Scientist: The target is a ketosteroid isomerase-related protein from Actinomycetes: MNREHLSPRELAETFFEALEKRDIALIEPHLTNDVVEIIPFSNTGTTEPFYTFTGKAQVMGYLDTIVTNFSRVVLNNKRYTVADGETSVFVQAEGDLVQAGTGAPYLNTYVFKFEIRNGQIAHIDEYANKIAYSLLAGLPIGLR

The starting minibinder is: SKLEEMEEKFREELEEFLEELEEEYEEFMEEFGDGASDDEIEDFMDKVVYLETRFVMRLFPLF

Modelled complex:
């Protein structure tokens, strides 16, 4: 009878709800204080993670930039796979975003891995096509 | 030019960051002054980390 805990799938759904409603306060209580978010793929081809955000304050600061840099955040065709005895959730989705300020459309393909601890998200891996990101950002492609 | 646009964006984001940081500091000092507990200081530092992370990542968006 753990009705006060969201399921792993419900936690992932809340994460995307916070982004899509552009109200990241919705996810904040569901992150551990020591949560980590990693963006493993880089646009430079390095083997190190592109970025790592350590602790709730850094993760929330990053999530804020998602909703401020994009005036529209929509993730379509979300497919959830709960794994590892219900401590991990993988989500595949297609992003349909709009860049704030320019109105530029931005399409991407995402895979997220959430790791759950004591009913909260403790780790997020965010995978995306960095060619699509680099084209939106006007960054060089594949120069390693 | 692209360089001029990047410099303007940096100045705008820095000004906003410093203004927000000053507001948070003023509120912290008004509420607690020199009497803040370790937990209250940590909460303030978490707000600083949040603002700093947002400032950096507005300049270098990743999503």
């Amino acid at each position: 009878m753990n009705r006060e805990h969201l399921s792993p799938r419900e936690l992932a759904e809340t994460f995307f709800e916070a982004l899509e409603k552009r109200d990241i306060a919705l996810i904040e209580p569901h992150l551990t204080n020591d949560v980590v978010e990693i963006i493993p793929f880089s646009n430079t081809g390095t083997t190190e993670p592109f970025y790592t955000f350590t602790g709730k304050a850094q993760v929330m600061g990053y999530l804020d930039t998602i909703v401020t840099n994009f005036s529209r955040v929509v993730l379509n065709n979300k497919r959830y796979t709960v794994a590892d005895g219900e401590t991990s959730v993988f989500v595949q989705a297609e992003g349909d975003l709009v860049q704030a300020g320019t109105g530029a459309p931005y399409l991407n393909t995402y895979v997220f891995k959430f790791e759950i601890r004591n009913g909260q998200i403790a780790h997020i891996d965010e995978y995306a096509n960095k060619i699509a990101y680099s084209l939106l950002a006007g960054l060089p492609i594949g120069l390693r | 030019s692209k360089l001029e646009e990047m410099e303007e964006k940096f100045r705008e984001e820095l000004e906003e960051f410093l203004e927000e940081l000053e507001e948070e500091y003023e509120e912290f000092m008004e509420e607690f002054g020199d009497g803040a507990s370790d937990d209250e200081i940590e909460d303030f530092m978490d707000k600083v980390v949040y603002l700093e992370t947002r400032f950096v990542m507005r300049l270098f968006p990743l999503f």

Colleague: All structures and effects here come from computation, not experiment.

Scientist: Take valine in place of the binder's Pro61 and alanine in place of Phe63. In the terminal loop, the proline touches target Asn69 and Tyr133, while the phenylalanine sits among target Ile66, Phe70, Leu97, Tyr110 and Phe112. Gain or loss?

Colleague: Seemingly a large loss in predicted binding, with no reliable position for the binder. Removing a ring from that hydrophobic pocket is plausibly costly, but either mutation could be responsible.

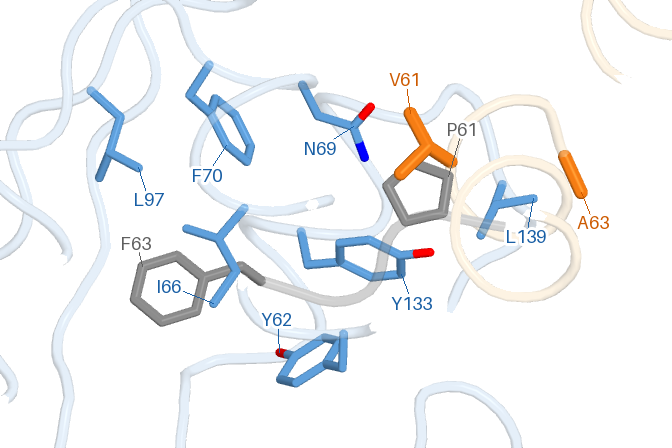
Binder Ala63 and Val61 on the earlier pose near target Ile66, Phe70 and Tyr133, with old side chains gray, new ones orange and target residues blue. Here and below, any dashes link polar atoms that lie close in one sampled model; only those that persist from model to model count as bonds in the text.

Scientist: What would you expect from glutamine in place of Val49 and leucine in place of Tyr50? On the binder's second helix, the valine touches target Ala57 and Gln58; the tyrosine covers target Met60 and Gly61 and hydrogen-bonds to Asp64.

Colleague: Binding is predicted to weaken greatly, and no dependable pose emerges. Leucine cannot make that hydrogen bond, which may contribute.

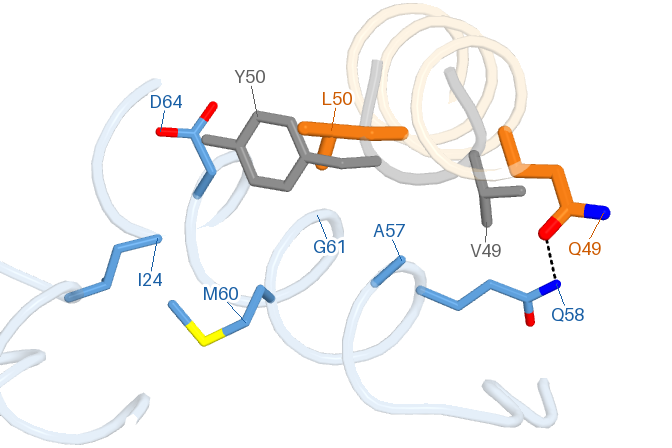
Binder Leu50 and Gln49 near target Ala57, Gln58 and Asp64.

Scientist: Now aspartate in place of Glu40, lysines in place of Arg54 and Arg58, and glycine in place of Pro61. Glu40 has no steady contact, both arginines form salt bridges with target Asp64, and the proline meets target Asn69 and Tyr133. Does affinity improve?

Colleague: No, predicted affinity falls sharply, and the pose is uncertain. The charges are preserved, so side-chain shape or a floppier loop may matter.

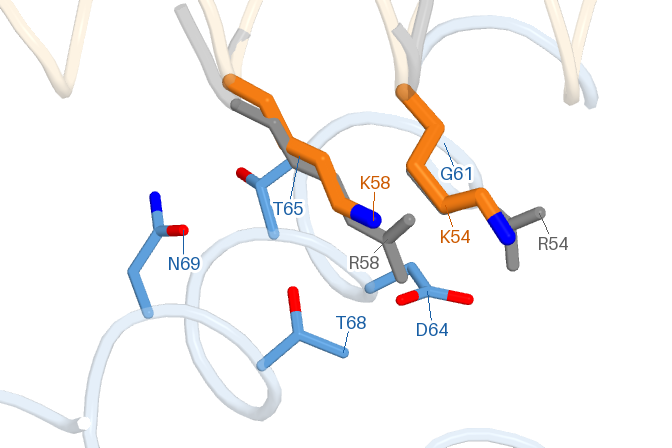
Binder Lys54 and Lys58 on the earlier pose, near target Asp64 and Thr65.

Scientist: Consider tyrosine in place of Arg58, which pairs with target Asp64, and phenylalanine in place of Leu62, which nestles among target Ile39, Phe50, Tyr51, Phe53 and Tyr62. How does that rank against the best design so far?

Colleague: Below it in predicted binding. Tyr58 trades the salt bridge for a hydrogen bond to target Thr68. Phe62 touches target Phe50, Tyr51 and Tyr133 but loses the other contacts, including a backbone hydrogen bond to Lys130, so the ring may fit poorly.

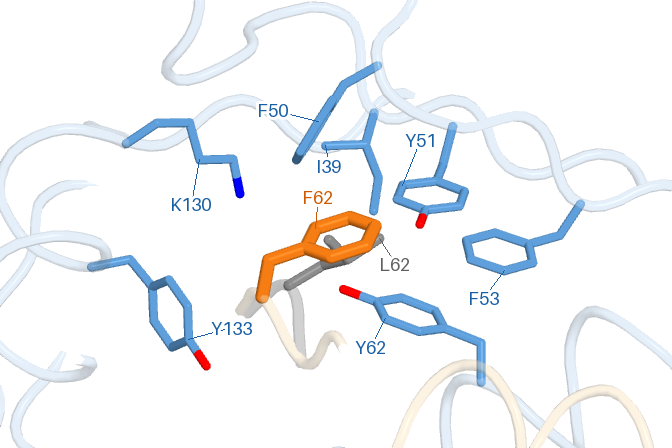
Binder Phe62 near target Phe50, Tyr51 and Tyr133.

Scientist: Take isoleucine in place of Glu7, valine in place of Thr53, lysine in place of Arg54 and glycine in place of Pro61. Glu7 lacks steady contacts. On the target, the threonine touches Phe53, Gln58 and Gly61, the arginine Asp64, and the proline Asn69. Does this favour binding?

Colleague: It is predicted to disfavour it strongly, leaving no trustworthy pose. Glycine may again loosen the loop, though its effect is not isolated.

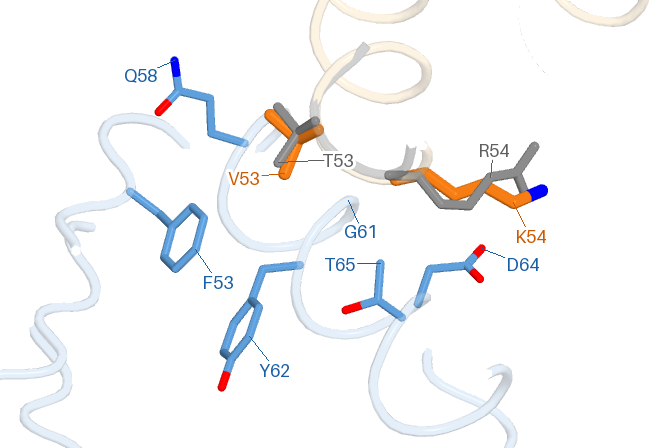
Binder Val53 and Lys54 on the earlier pose, near target Phe53, Gly61 and Asp64.

Scientist: Would valine in place of Tyr50 and tyrosine in place of Pro61 hurt the grip? The old tyrosine hydrogen-bonds to target Asp64, and the proline has a backbone hydrogen bond with target Tyr133.

Colleague: Yes, modelled binding is far weaker, with no clear placement. Losing either the tyrosine's reach or the proline's rigidity could explain it.

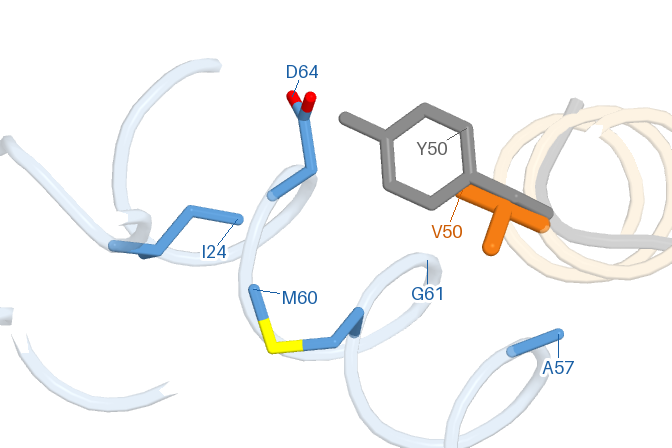
Binder Val50 on the earlier pose, near target Met60, Gly61 and Asp64.

Scientist: And glutamate in place of Tyr50, beside target Met60, Gly61 and Asp64, with leucine in place of Phe60, which has no steady partner? Gain or loss?

Colleague: Seemingly a large loss in computed binding, and no pose stands out. Glutamate may be repelled by target Asp64, though all three replacements of Tyr50 also remove its ring.

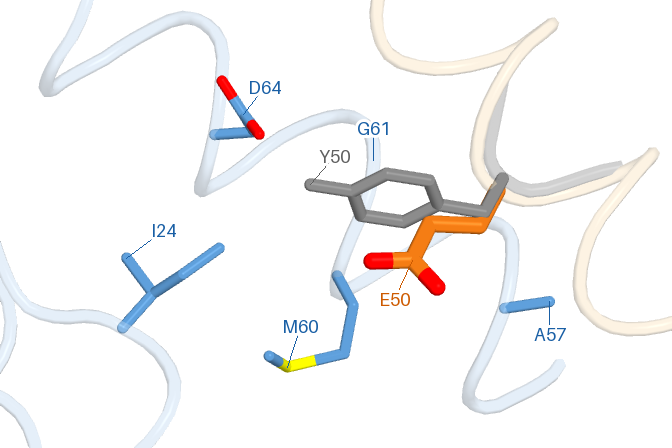
Binder Glu50 on the earlier pose, near target Met60 and Asp64.

Scientist: What would alanine in place of Val49 and threonine in place of Leu62 do? The valine rests on target Ala57 and Gln58, and the leucine in the aromatic cluster around target Tyr51.

Colleague: They are predicted to strengthen binding, and this becomes the best design so far. Ala49 only grazes its neighbours. Thr62 touches target Tyr51 and Tyr62 and hydrogen-bonds to Lys130. Binder Phe60 gains a backbone hydrogen bond to target Tyr51, while binder Thr53 and Met57 reach target Tyr62. Smaller side chains may let the binder settle closer, but neither mutation is isolated.

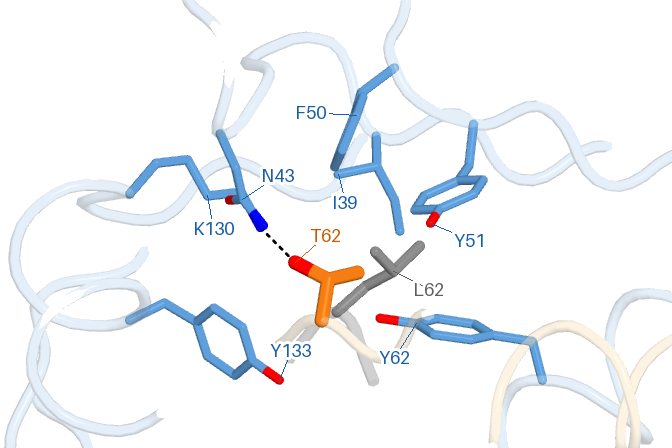
Binder Thr62 near target Tyr51, Tyr62 and Lys130.

Scientist: Building on that, do lysine in place of Glu16 and glutamate in place of Asp39 raise affinity? Neither old residue steadily contacts the target.

Colleague: No, predicted affinity is about the same, and neither is kept. The new residues also lack steady contacts, which probably explains it.

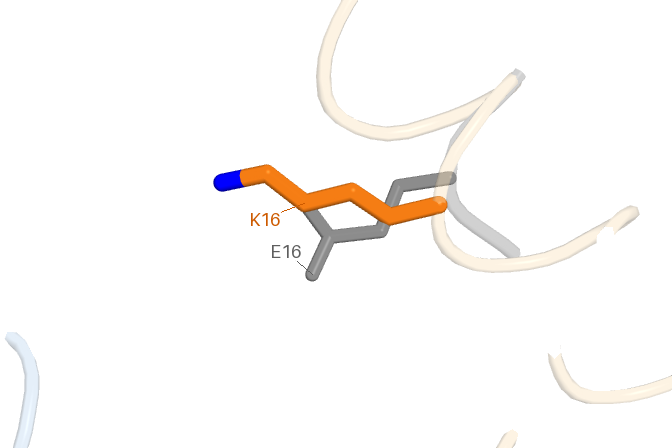
Lysine in place of binder Glu16, with no target residue close enough to draw.

Scientist: How does isoleucine in place of Glu16, with valine in place of Met57, rank? Glu16 is off the interface, while the methionine lies against target Tyr51, Phe53, Tyr62 and Thr65.

Colleague: Above the best design so far in predicted binding, so both carry forward. Ile16 makes no steady contact, and Val57 keeps the methionine's partners. Binder Thr62 gains target Phe50, while binder Thr53 loses target Tyr62. Valine may cover the same patch with less flexibility to give up, although Ile16 could contribute indirectly.

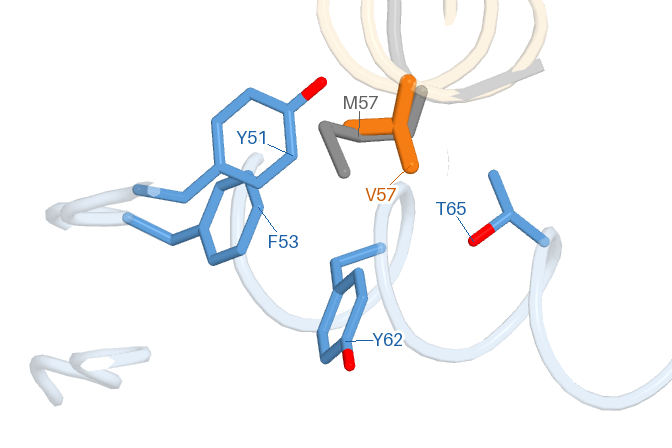
Binder Val57 near target Tyr51, Phe53, Tyr62 and Thr65.

Scientist: Do arginine in place of Lys2 and glutamine in place of Glu40 favour binding? Neither original has a lasting target contact.

Colleague: They seem to make little predicted difference, and both are dropped. Arg2 brushes target Gly138 and Pro140, probably too lightly to matter, and binder Thr62 loses target Ile39.

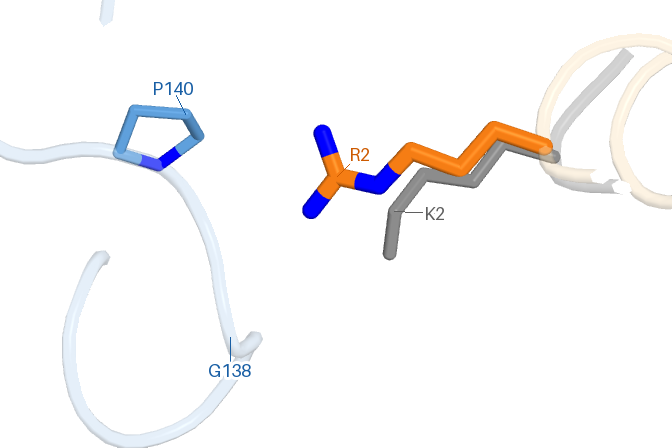
Binder Arg2 near target Gly138 and Pro140.

Scientist: Consider tyrosine in place of Phe32, alanine in place of Glu52, lysine in place of Arg54 and alanine in place of Arg58. The first two lack steady contacts. Arg54 pairs with target Asp64, while Arg58 now only skims target Asp64, Thr65 and Thr68. Would this hurt the grip?

Colleague: No, it is predicted to improve it, and all four are kept. Lys54 retains the salt bridge and adds target Gly61; the other three make no steady contact. Target Tyr62 regains contact with binder Thr53 and exchanges packing with binder Thr62 for a backbone hydrogen bond, though some packing elsewhere is lost. One positive partner for target Asp64 seems sufficient, but the contacts do not reveal which mutation helps.

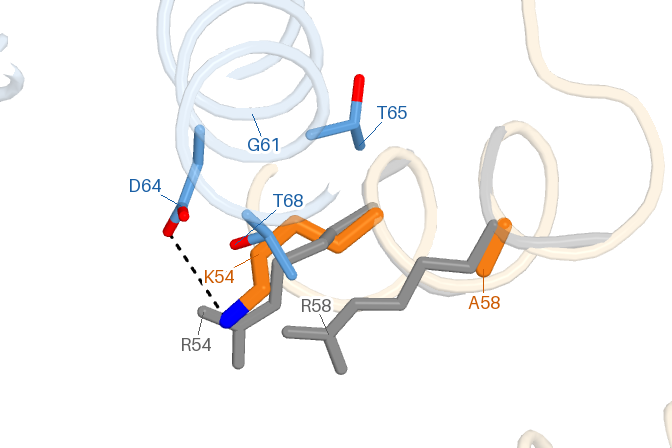
Binder Lys54 and Ala58 near target Gly61, Asp64 and Thr65.

Scientist: Now lysine in place of Asp46, glutamine in place of Thr53, asparagine in place of Lys54 and tyrosine in place of Phe63. On the target, the old residues respectively graze Ala57, sit against Gly61 and its neighbours, pair with Asp64 and fill the hydrophobic pocket. Gain or loss?

Colleague: Seemingly a large loss in predicted binding, without a credible pose. Asparagine removes the charge, glutamine may crowd the helix, and tyrosine's hydroxyl may be costly to bury.

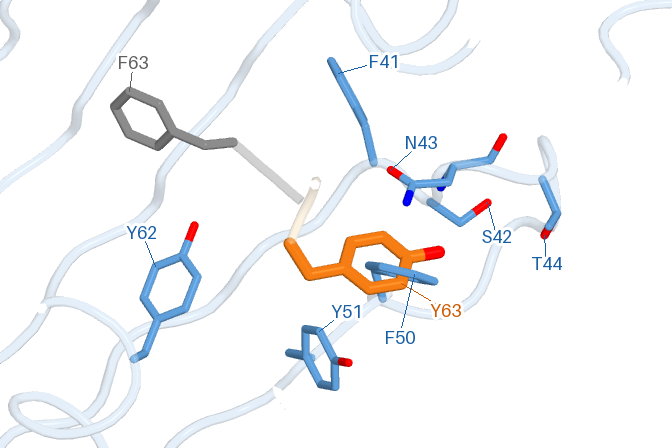
Binder Tyr63 on the earlier pose, near target Asn43, Phe50 and Tyr51.

Scientist: What do you expect from tyrosine in place of Thr62 and threonine in place of Phe63? The old threonine hydrogen-bonds to target Asn43 and Lys130, and the phenylalanine occupies the pocket.

Colleague: Binding is expected to be much weaker. The new tyrosine touches target Ile39, Phe50 and Tyr133 but loses both bonds. Thr63 keeps target Ile66 and Phe70, yet no longer packs against Leu97, Tyr110, Phe112 or Glu126, suggesting an underfilled pocket.

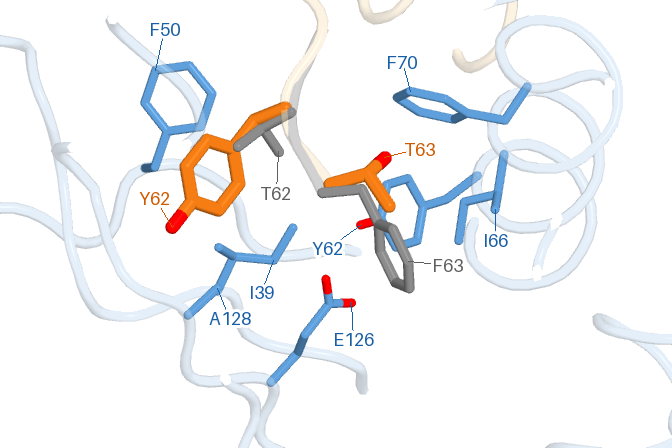
Binder Thr63 and Tyr62 near target Phe50, Ile66 and Phe70.

Scientist: Take glutamate in place of Ala49, arginine in place of Lys54, valine in place of Phe60 and tryptophan in place of Phe63. On the target, the originals respectively graze Ala57 and Gln58, pair with Asp64, bond through the backbone to Tyr51 and fill the pocket. Does affinity rise?

Colleague: No, computed affinity drops greatly. The first three largely keep their contacts, and Trp63 adds target Leu19 and Leu75, plus hydrogen bonds to Tyr62 and Glu126. However, the binder's loop loses hydrogen bonds from Pro61 to target Tyr133 and from Thr62 to target Asn43 and Tyr62, while gaining one to Lys130. The larger ring may displace the loop, so extra contacts need not mean a better fit.

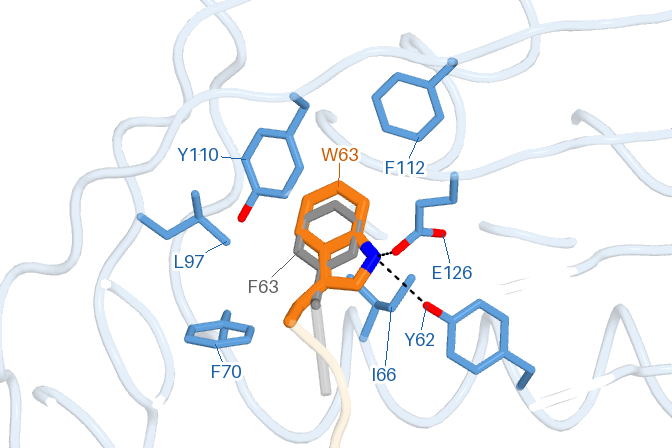
Binder Trp63 near target Phe70, Tyr110 and Glu126.

Scientist: Consider tyrosine in place of Lys2, phenylalanine in place of Val57, leucine in place of Phe60 and glutamate in place of Pro61. On the target, the lysine brushes Pro140 and the valine meets the aromatic cluster; backbone hydrogen bonds link the phenylalanine to Tyr51 and the proline to Asn43 and Tyr133. How does this design rank?

Colleague: Far below the best design so far in predicted binding, and the placement is unreliable. A ring may crowd the space valine fills, or the loop may lose its shape without proline.

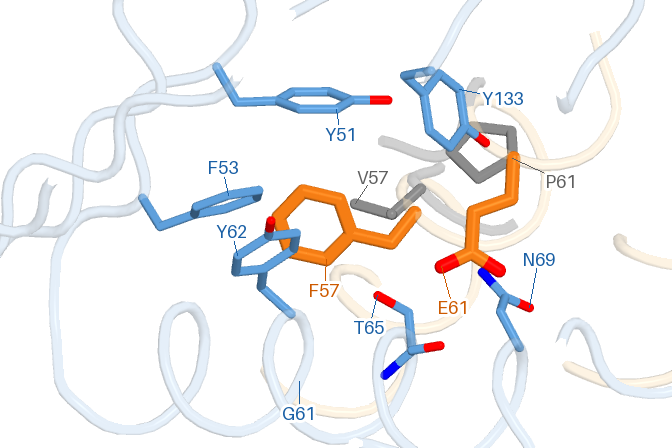
Binder Phe57 and Glu61 on the earlier pose, near target Tyr51, Tyr62 and Tyr133.

Scientist: Do histidine in place of Ala49 and serine in place of Thr53 favour binding? The alanine skims target Ala57 and Gln58; the threonine touches target Phe53, Gln58, Gly61 and Tyr62.

Colleague: They are predicted to disfavour it, and neither is kept. His49 rests against target Gln58, and Ser53 hydrogen-bonds to that residue's backbone but loses target Tyr62. Binder Thr62 also swaps its backbone bond with that tyrosine for packing. Threonine's methyl group may matter, or histidine may be too bulky.

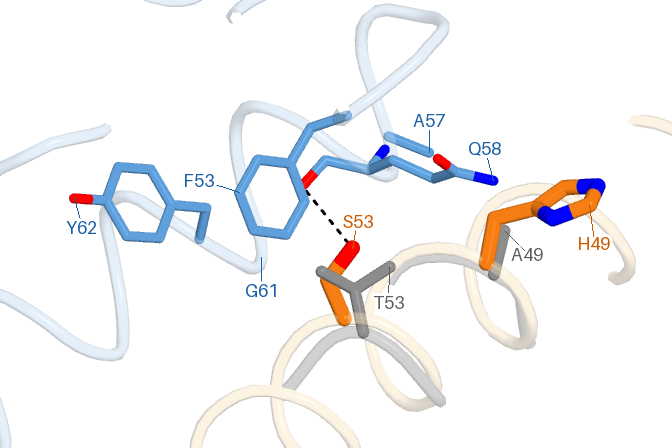
Binder Ser53 and His49 near target Phe53, Gln58 and Tyr62.

Scientist: Which design is best overall?

Colleague: The one carrying Ile16, Tyr32, Ala49, Ala52, Lys54, Val57, Ala58 and Thr62, predicted to bind far better than the start: SKLEEMEEKFREELEIFLEELEEEYEEFMEEYGDGASDDEIEDFMDKVAYLATKFVVALFPTF

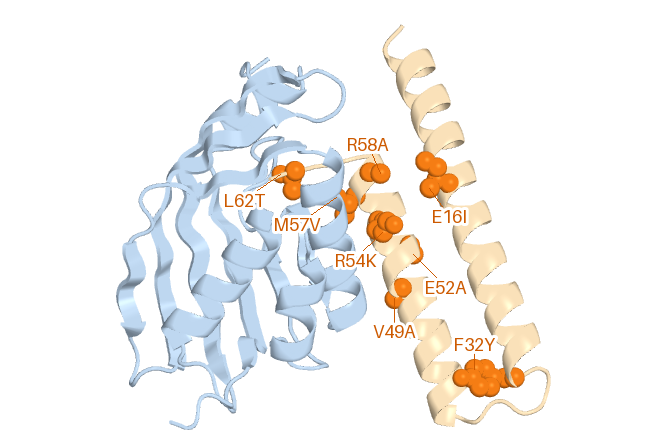
The final complex, with the target pale blue, the binder pale orange and side chains that differ from the start as orange spheres.

Scientist: What does this target want from a binder?

Colleague: The predictions favour a close-fitting helix followed by an anchoring loop. On the helix, Tyr50 and a positive residue at 54 engage target Asp64, while compact Thr53 and Val57 meet the target's aromatic cluster. In the loop, Phe60 and Pro61 provide backbone hydrogen bonds, small polar Thr62 reaches target Asn43 and Lys130, and Phe63 fills the hydrophobic pocket.

They disfavour designs that replace binder Tyr50, Thr53, Pro61 or Phe63, or put aromatic rings at 57 or 62. Because the mutations always come in groups, each preference remains an inference.